The target is a bacterial 2-isopropylmalate synthase.

Target sequence: MTDRVIIFDTTLRDGEQALKASLTVKEKLQIALALERLGVDVMEVGFPVSSQGDFESVQTIAHHIKNARVAALSRAVDKDIDAAYEALKVAEAFRIHTFIASSALHVEAKLKRSFDDVVGMAVAAVKRARNYTDDVEFSCEDAGRTGIDNICRIVEAAN

Starting binder sequence: REITLRLWILFLDIENLVLVSFPDRDGNTAILRADPDNEDIVHAIYTIDGERYDFVRRVPRRR

The predicted pose of the binder on its target:
Amino acid sequence: MTDRVIIFDTTLRDGEQALKASLTVKEKLQIALALERLGVDVMEVGFPVSSQGDFESVQTIAHHIKNARVAALSRAVDKDIDAAYEALKVAEAFRIHTFIASSALHVEAKLKRSFDDVVGMAVAAVKRARNYTDDVEFSCEDAGRTGIDNICRIVEAAN
Amino acid sequence: REITLRLWILFLDIENLVLVSFPDRDGNTAILRADPDNEDIVHAIYTIDGERYDFVRRVPRRR
Repeated sequence: MTDRVIIFDTTLRDGEQALKASLTVKEKLQIALALERLGVDVMEVGFPVSSQGDFESVQTIAHHIKNARVAALSRAVDKDIDAAYEALKVAEAFRIHTFIASSALHVEAKLKRSFDDVVGMAVAAVKRARNYTDDVEFSCEDAGRTGIDNICRIVEAAN
Repeated sequence: REITLRLWILFLDIENLVLVSFPDRDGNTAILRADPDNEDIVHAIYTIDGERYDFVRRVPRRR
């Protein structure tokens, strides 16, 4: 009955990359706290495997944010999913966002029999992430360049 | 009914607590501004499918 708008912000993951500025953990935390006070529902705040600094900033944000869900990126491999959980587990509420990288999609798409392996990667990753949380997001990087039928199969299998 | 706006910010003013988003891939935008007199209130202006919606959002305060 009630209309509800969910605000999902990716500033701390995407915005830092575009600016090429190195933000300190303290600076990232101030931005995250402002987003929380503005009522953002979900904030995607980094990619813990990419560096120790990113791991630490994700963990610090996860520790301090109380009224929003904190999300972090993970490739569809066990190592990334486990690291995302380790960084996020201190949060009141967290989401693991696992994805298939475009390089993996391009290699597998050229050899059609390998596409079933990509589907298997997605299913396994979502299953592993769901062992840690019910809130799992899955995506395919560069989905616009992959055939529509292939995208539908991956999304259906993973969900 | 539930609509998710995935924001990429154009502008964030931390001091005055104002956020303005870029349009998403569907052309949808959001402007969020904290109420200056009530810390529990955020004013939201959405553009969704070309239509403007003005909302008052109540933000939970944990402390």

All structures and binding outcomes here are computed predictions, not laboratory measurements.

## Design 1: position 55

Swapping F to V at position 55 of the binder is predicted to help binding. F55, in strand 6, has no steady contact with the target, and the smaller V55 only grazes target M1. Elsewhere, binder I48 comes to rest against M1, while binder L17 loses its contact with target L38. Removing the ring may let this part of the sheet settle around M1, although valine's general preference for strands could also contribute. This design becomes the current lead.

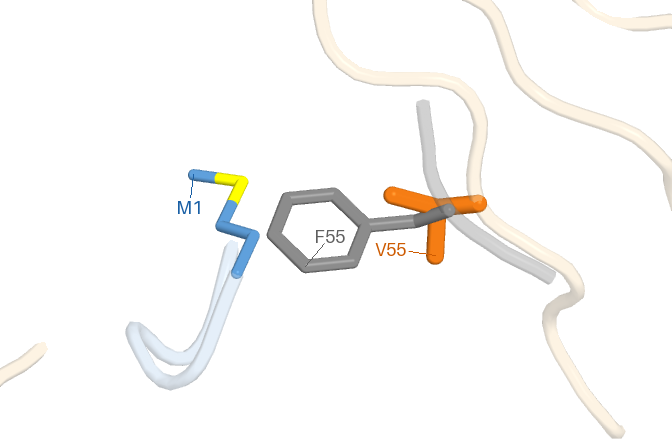
F to V at position 55 beside target M1, with the old side chain gray, the new one orange and the target blue. In every panel, a dashed line is a polar contact in that particular model; some don't hold up in repeat predictions, and the text doesn't count them.

## Design 2: position 19

The swap of L to Y at position 19 greatly boosts predicted affinity for the target. L19, in binder strand 3, lies against target L38. Y19 instead contacts target L35 and D9, and forms a hydrogen bond with D9. Tyrosine probably suits this mixed patch because its ring can cover a nonpolar side chain while its hydroxyl reaches a polar partner.

The changes spread further. Binder W8 gains contact with target T11, binder I9 gains a backbone hydrogen bond to T11, and binder L17 recovers target L38, while binder L7 and Y46 both lose contact with target I7. This design, carrying V55 and Y19, becomes the current lead.

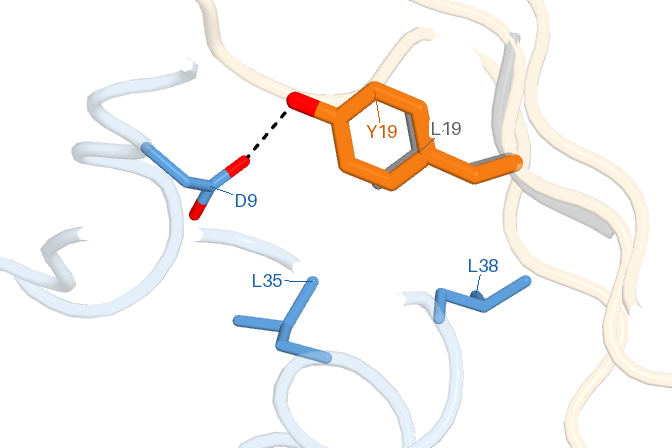
L to Y at position 19, with target D9, L35 and L38.

## Design 3: position 9

With I to A at position 9, the modelled complex seems about as tightly bound as the current lead. In this binder loop, both residues touch target T11 and make a backbone hydrogen bond to it. Since alanine keeps both interactions, the rest of the isoleucine side chain appears to add little. The lead keeps I9.

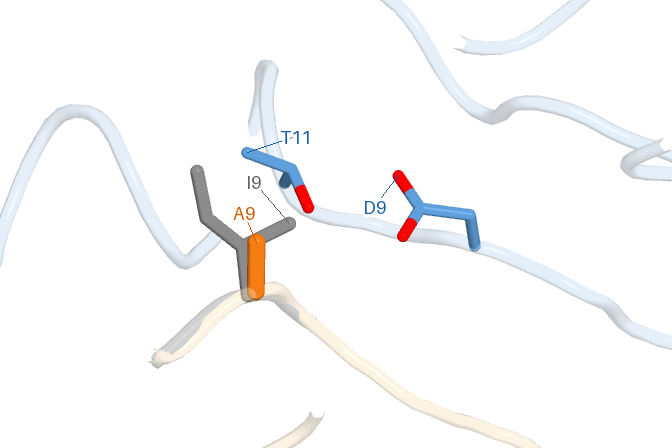
I to A at position 9, with target D9 and T11.

## Design 4: position 39

The design with E to P at position 39 is predicted to bind much like the current lead. Binder E39, in a loop, makes a backbone hydrogen bond to target R37, whereas proline only brushes that residue. Binder R62 gains a hydrogen bond to the backbone of target H64, and binder I14 loses contact with target Q30. These changes may be minor or may offset each other. The swap is not kept.

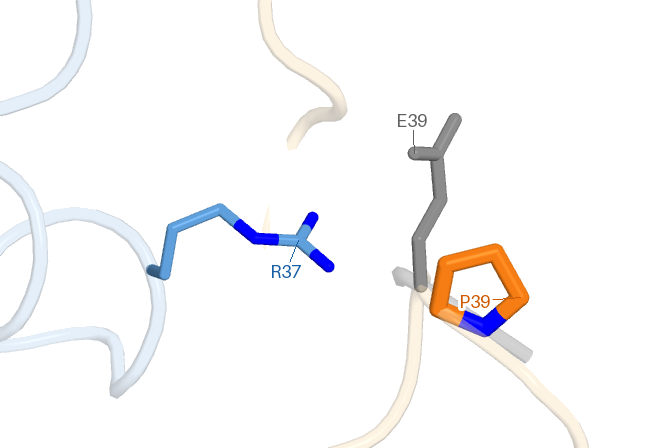
E to P at position 39, with target R37.

## Design 5: position 5

After L to Y at position 5, the predicted interface is far worse than that of the current lead. L5 sits in binder strand 1, resting against target V5 and making backbone hydrogen bonds with target I6 and F8. Tyrosine retains all of these. Binder T4 gains contact with target F8, and binder R57 loses contact with target I7.

Those small shifts do not explain so large a drop. One possibility is that the bigger, more polar side chain fits poorly where the two strands pair. The lead keeps L5.

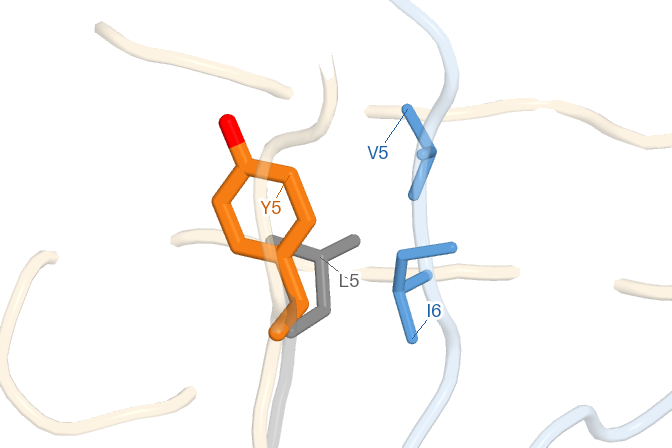
L to Y at position 5, with target V5 and I6.

## Design 6: position 60

Swapping P to L at position 60 is neutral for predicted binding. Either residue in this binder loop makes only glancing contact with target N67, so leucine seems to have little surface to cover. Neighbouring binder R61 settles against N67 without evident benefit, and the lead is unchanged.

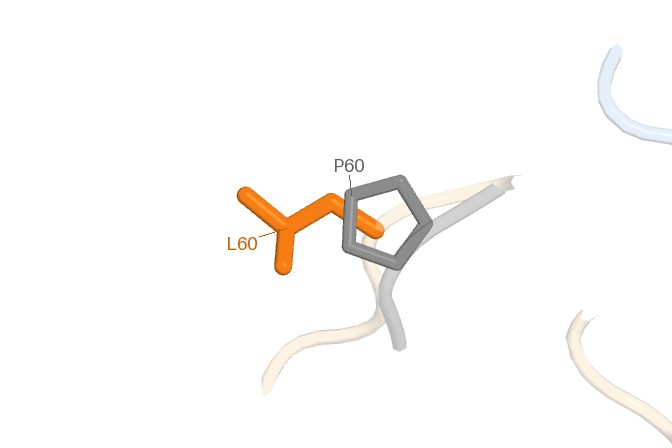
P to L at position 60, with no target residue near enough to show.

## Design 7: position 53

The swap of Y to L at position 53 severely compromises predicted affinity. Y53, in binder strand 6, lies against target M1. With leucine, the binder cannot be placed reliably on the target, so there are no new contacts to interpret. Aromatic rings often pair well with methionine, and this one may also support the binder's own sheet, but either explanation is an inference. Y53 stays.

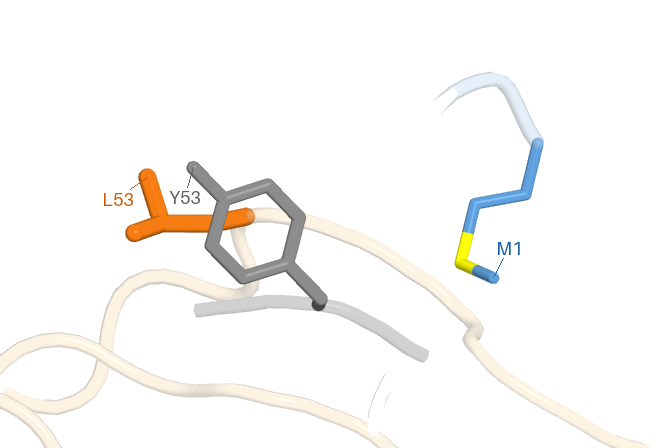
Y to L at position 53, with target M1.

## Design 8: position 1

With R to N at position 1, the complex is predicted to hold together about as tightly as before. The binder's first residue keeps its backbone pairing with target R4 and adds a backbone hydrogen bond to target D3. Binder I3 shifts its packing from target D3 to V5. Pairing through the main chain does not require arginine, which may explain the tolerance. The lead retains R1.

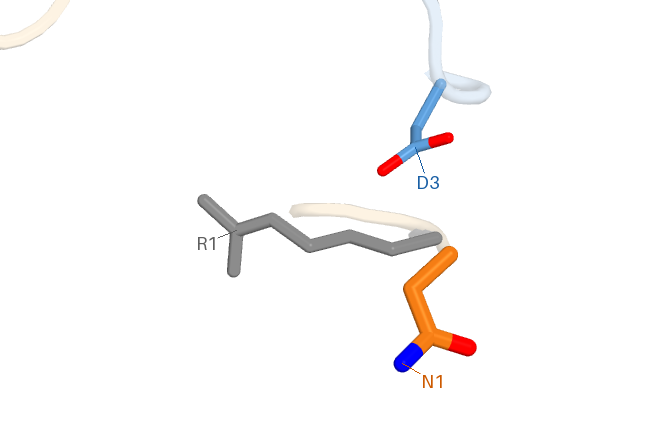
R to N at position 1, with target D3.

## Design 9: position 35

The design with D to S at position 35 behaves, in prediction, as an equal of the current lead. Neither residue in this binder loop has a lasting contact with the target, so removing the negative charge apparently matters little to the interface. The swap is set aside.

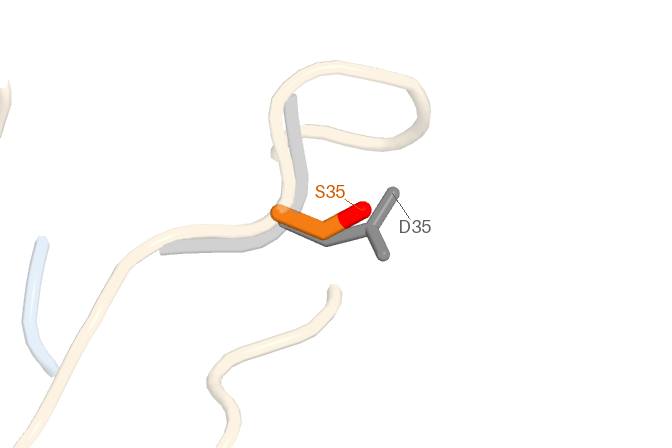
D to S at position 35, with no target residue close enough to draw.

## Design 10: position 34

For A to W at position 34, the computed interface is likely on a par with that of the current lead. Alanine in binder strand 4 only skims target R37 and L38, and tryptophan does the same despite its size. Binder R62 gains a hydrogen bond to the backbone of target H64. The large ring seems to be accommodated without finding a snug site. A34 remains.

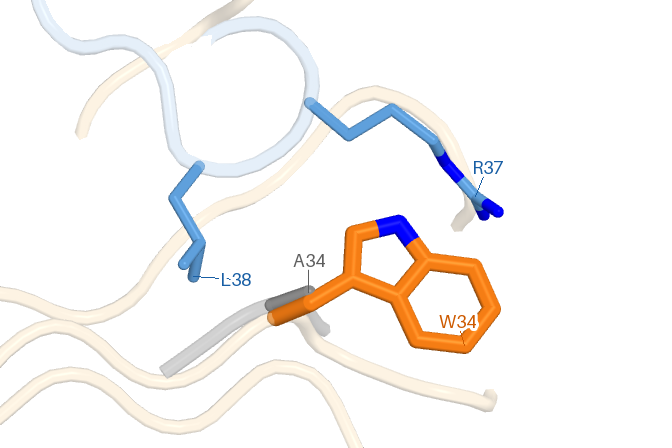
A to W at position 34, with target R37 and L38.

## Design 11: position 8

Swapping W to S at position 8 makes little difference to predicted binding. W8, in the loop after binder strand 1, spreads across target T11, D14, G15 and A18. Serine has only faint contact with target D9, T10, T11 and D14. The lost packing would suggest a penalty, so the contacts do not account for this result. The lead keeps W8.

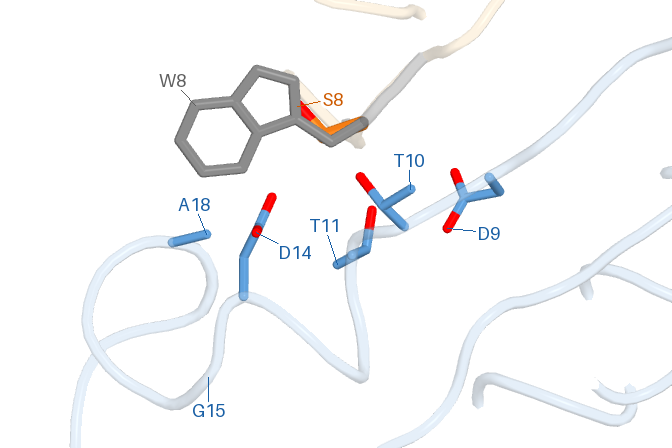
W to S at position 8, with target D9, T10, T11, D14, G15 and A18.

## Design 12: position 59

The swap of V to M at position 59 spares predicted affinity. Both side chains reach from the binder's tail to target G39, and binder D35 gains a backbone hydrogen bond to target R37. The longer methionine finds no additional partner, which suggests that valine is large enough. V59 is retained.

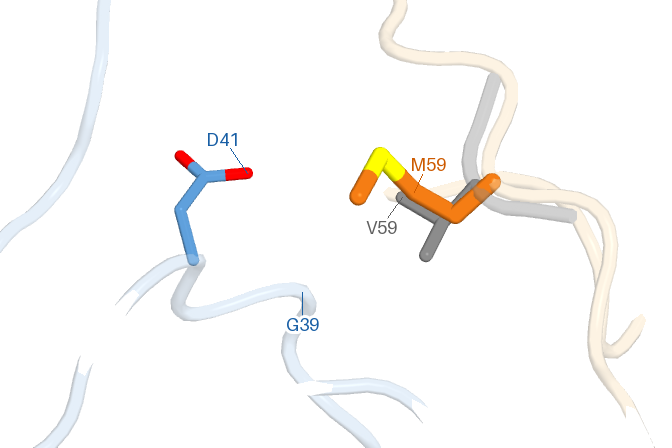
V to M at position 59, with target G39 and D41.

## Design 13: position 60

With P to A at position 60, the modelled complex seems just as tightly bound. Alanine, like proline, scarcely reaches target N67. Taken with the leucine result, this suggests that the binder's tail does not need proline's rigidity. The current lead stands.

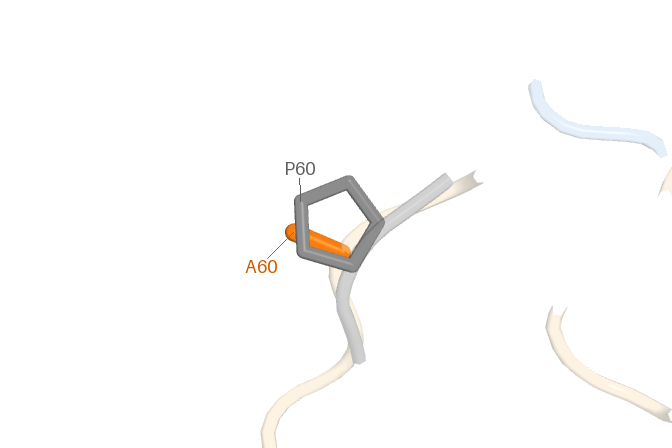
P to A at position 60, with no target residue within drawing range.

## Design 14: position 60

The design with P to K at position 60 is expected to bind about as well as the current lead. Lysine also stays at the fringe of target N67 and forms no salt bridge. Small, hydrophobic and charged replacements fare alike here, probably because none engages the target closely. The lead keeps P60.

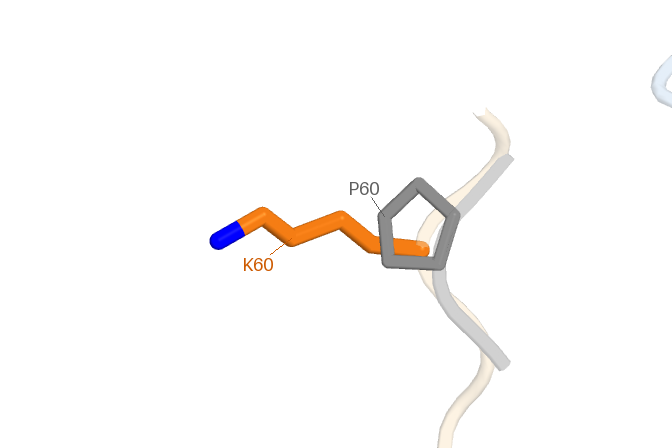
P to K at position 60, with no target residue close enough to appear.

## Design 15: position 62

After R to L at position 62, the predicted interface roughly matches that of the current lead. Binder R62 contacts target K66 and E92, with a salt bridge to E92 and a backbone hydrogen bond to target N67. Leucine gives these up and lies against target N67 and A68.

Elsewhere, binder I9 gains contact with target L19, and binder D35 and N38 gain backbone hydrogen bonds to target R37. Binder I14 and V59 lose target Q30 and G39, respectively. The gains may balance the losses, or a salt bridge so near the chain's end may be worth little. R62 stays.

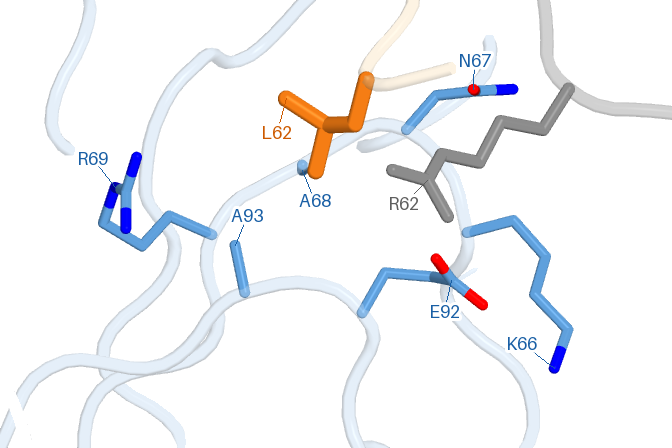
R to L at position 62, with the old binder overlaid on the new pose near target K66, N67, A68 and E92.

## Design 16: position 61

Swapping R to F at position 61 is predicted to be neutral for binding. Binder R61 sits near the similarly charged target R37. Phenylalanine removes that potential repulsion but makes only light contact with target N67, and binder R57 loses its packing against target I7. The two positive charges apparently cost little, perhaps because the tail can move. The swap is not carried forward.

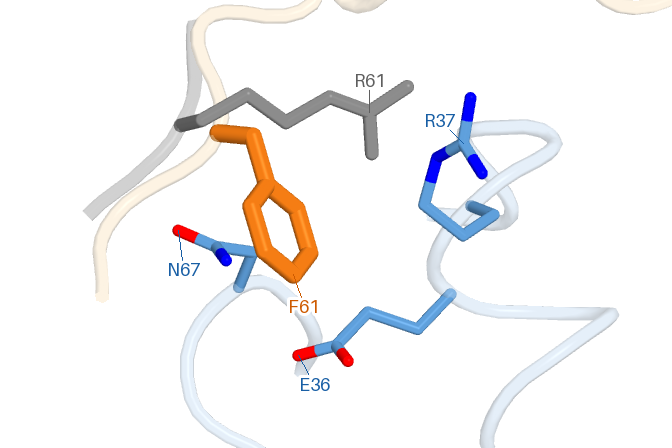
R to F at position 61, with target E36, R37 and N67.

## What this target wants from a binder

The best design overall is design 2, which combines F to V at position 55 with L to Y at position 19 and is predicted to bind far better than the starting binder.

Final binder sequence: REITLRLWILFLDIENLVYVSFPDRDGNTAILRADPDNEDIVHAIYTIDGERYDVVRRVPRRR

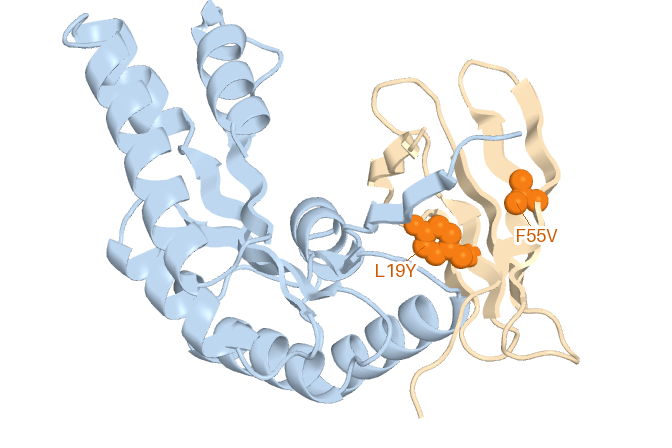
The whole final complex, with the target pale blue, the binder pale orange and the changed side chains Y19 and V55 as orange spheres.

The predictions favor a binder whose first strand pairs with the target's backbone from R4 to T10, through binder positions 1, 3, 5 and 7. At position 5 they strongly prefer leucine to the bulkier tyrosine. At position 19 the preference reverses, with tyrosine reaching both target D9 and L35. Near target M1, they favor an aromatic tyrosine over leucine at binder position 53, and a compact valine over phenylalanine at 55.

In the modelled complex, nonpolar binder L12, I14, L17, L32 and V42 also cover the target's helical surface around I31, A34 and L38. Binder E2, R6 and R57 form salt bridges with target R4, E137 and D41, respectively. None of these binder positions is varied, so their individual importance is untested.

The predictions give little reason to add bulk at binder positions 34 and 59, and are indifferent to the single swaps tried at 1, 8, 9, 35, 39 and 60 to 62. They favor keeping Y19 and V55, and avoiding tyrosine at position 5 and leucine at position 53.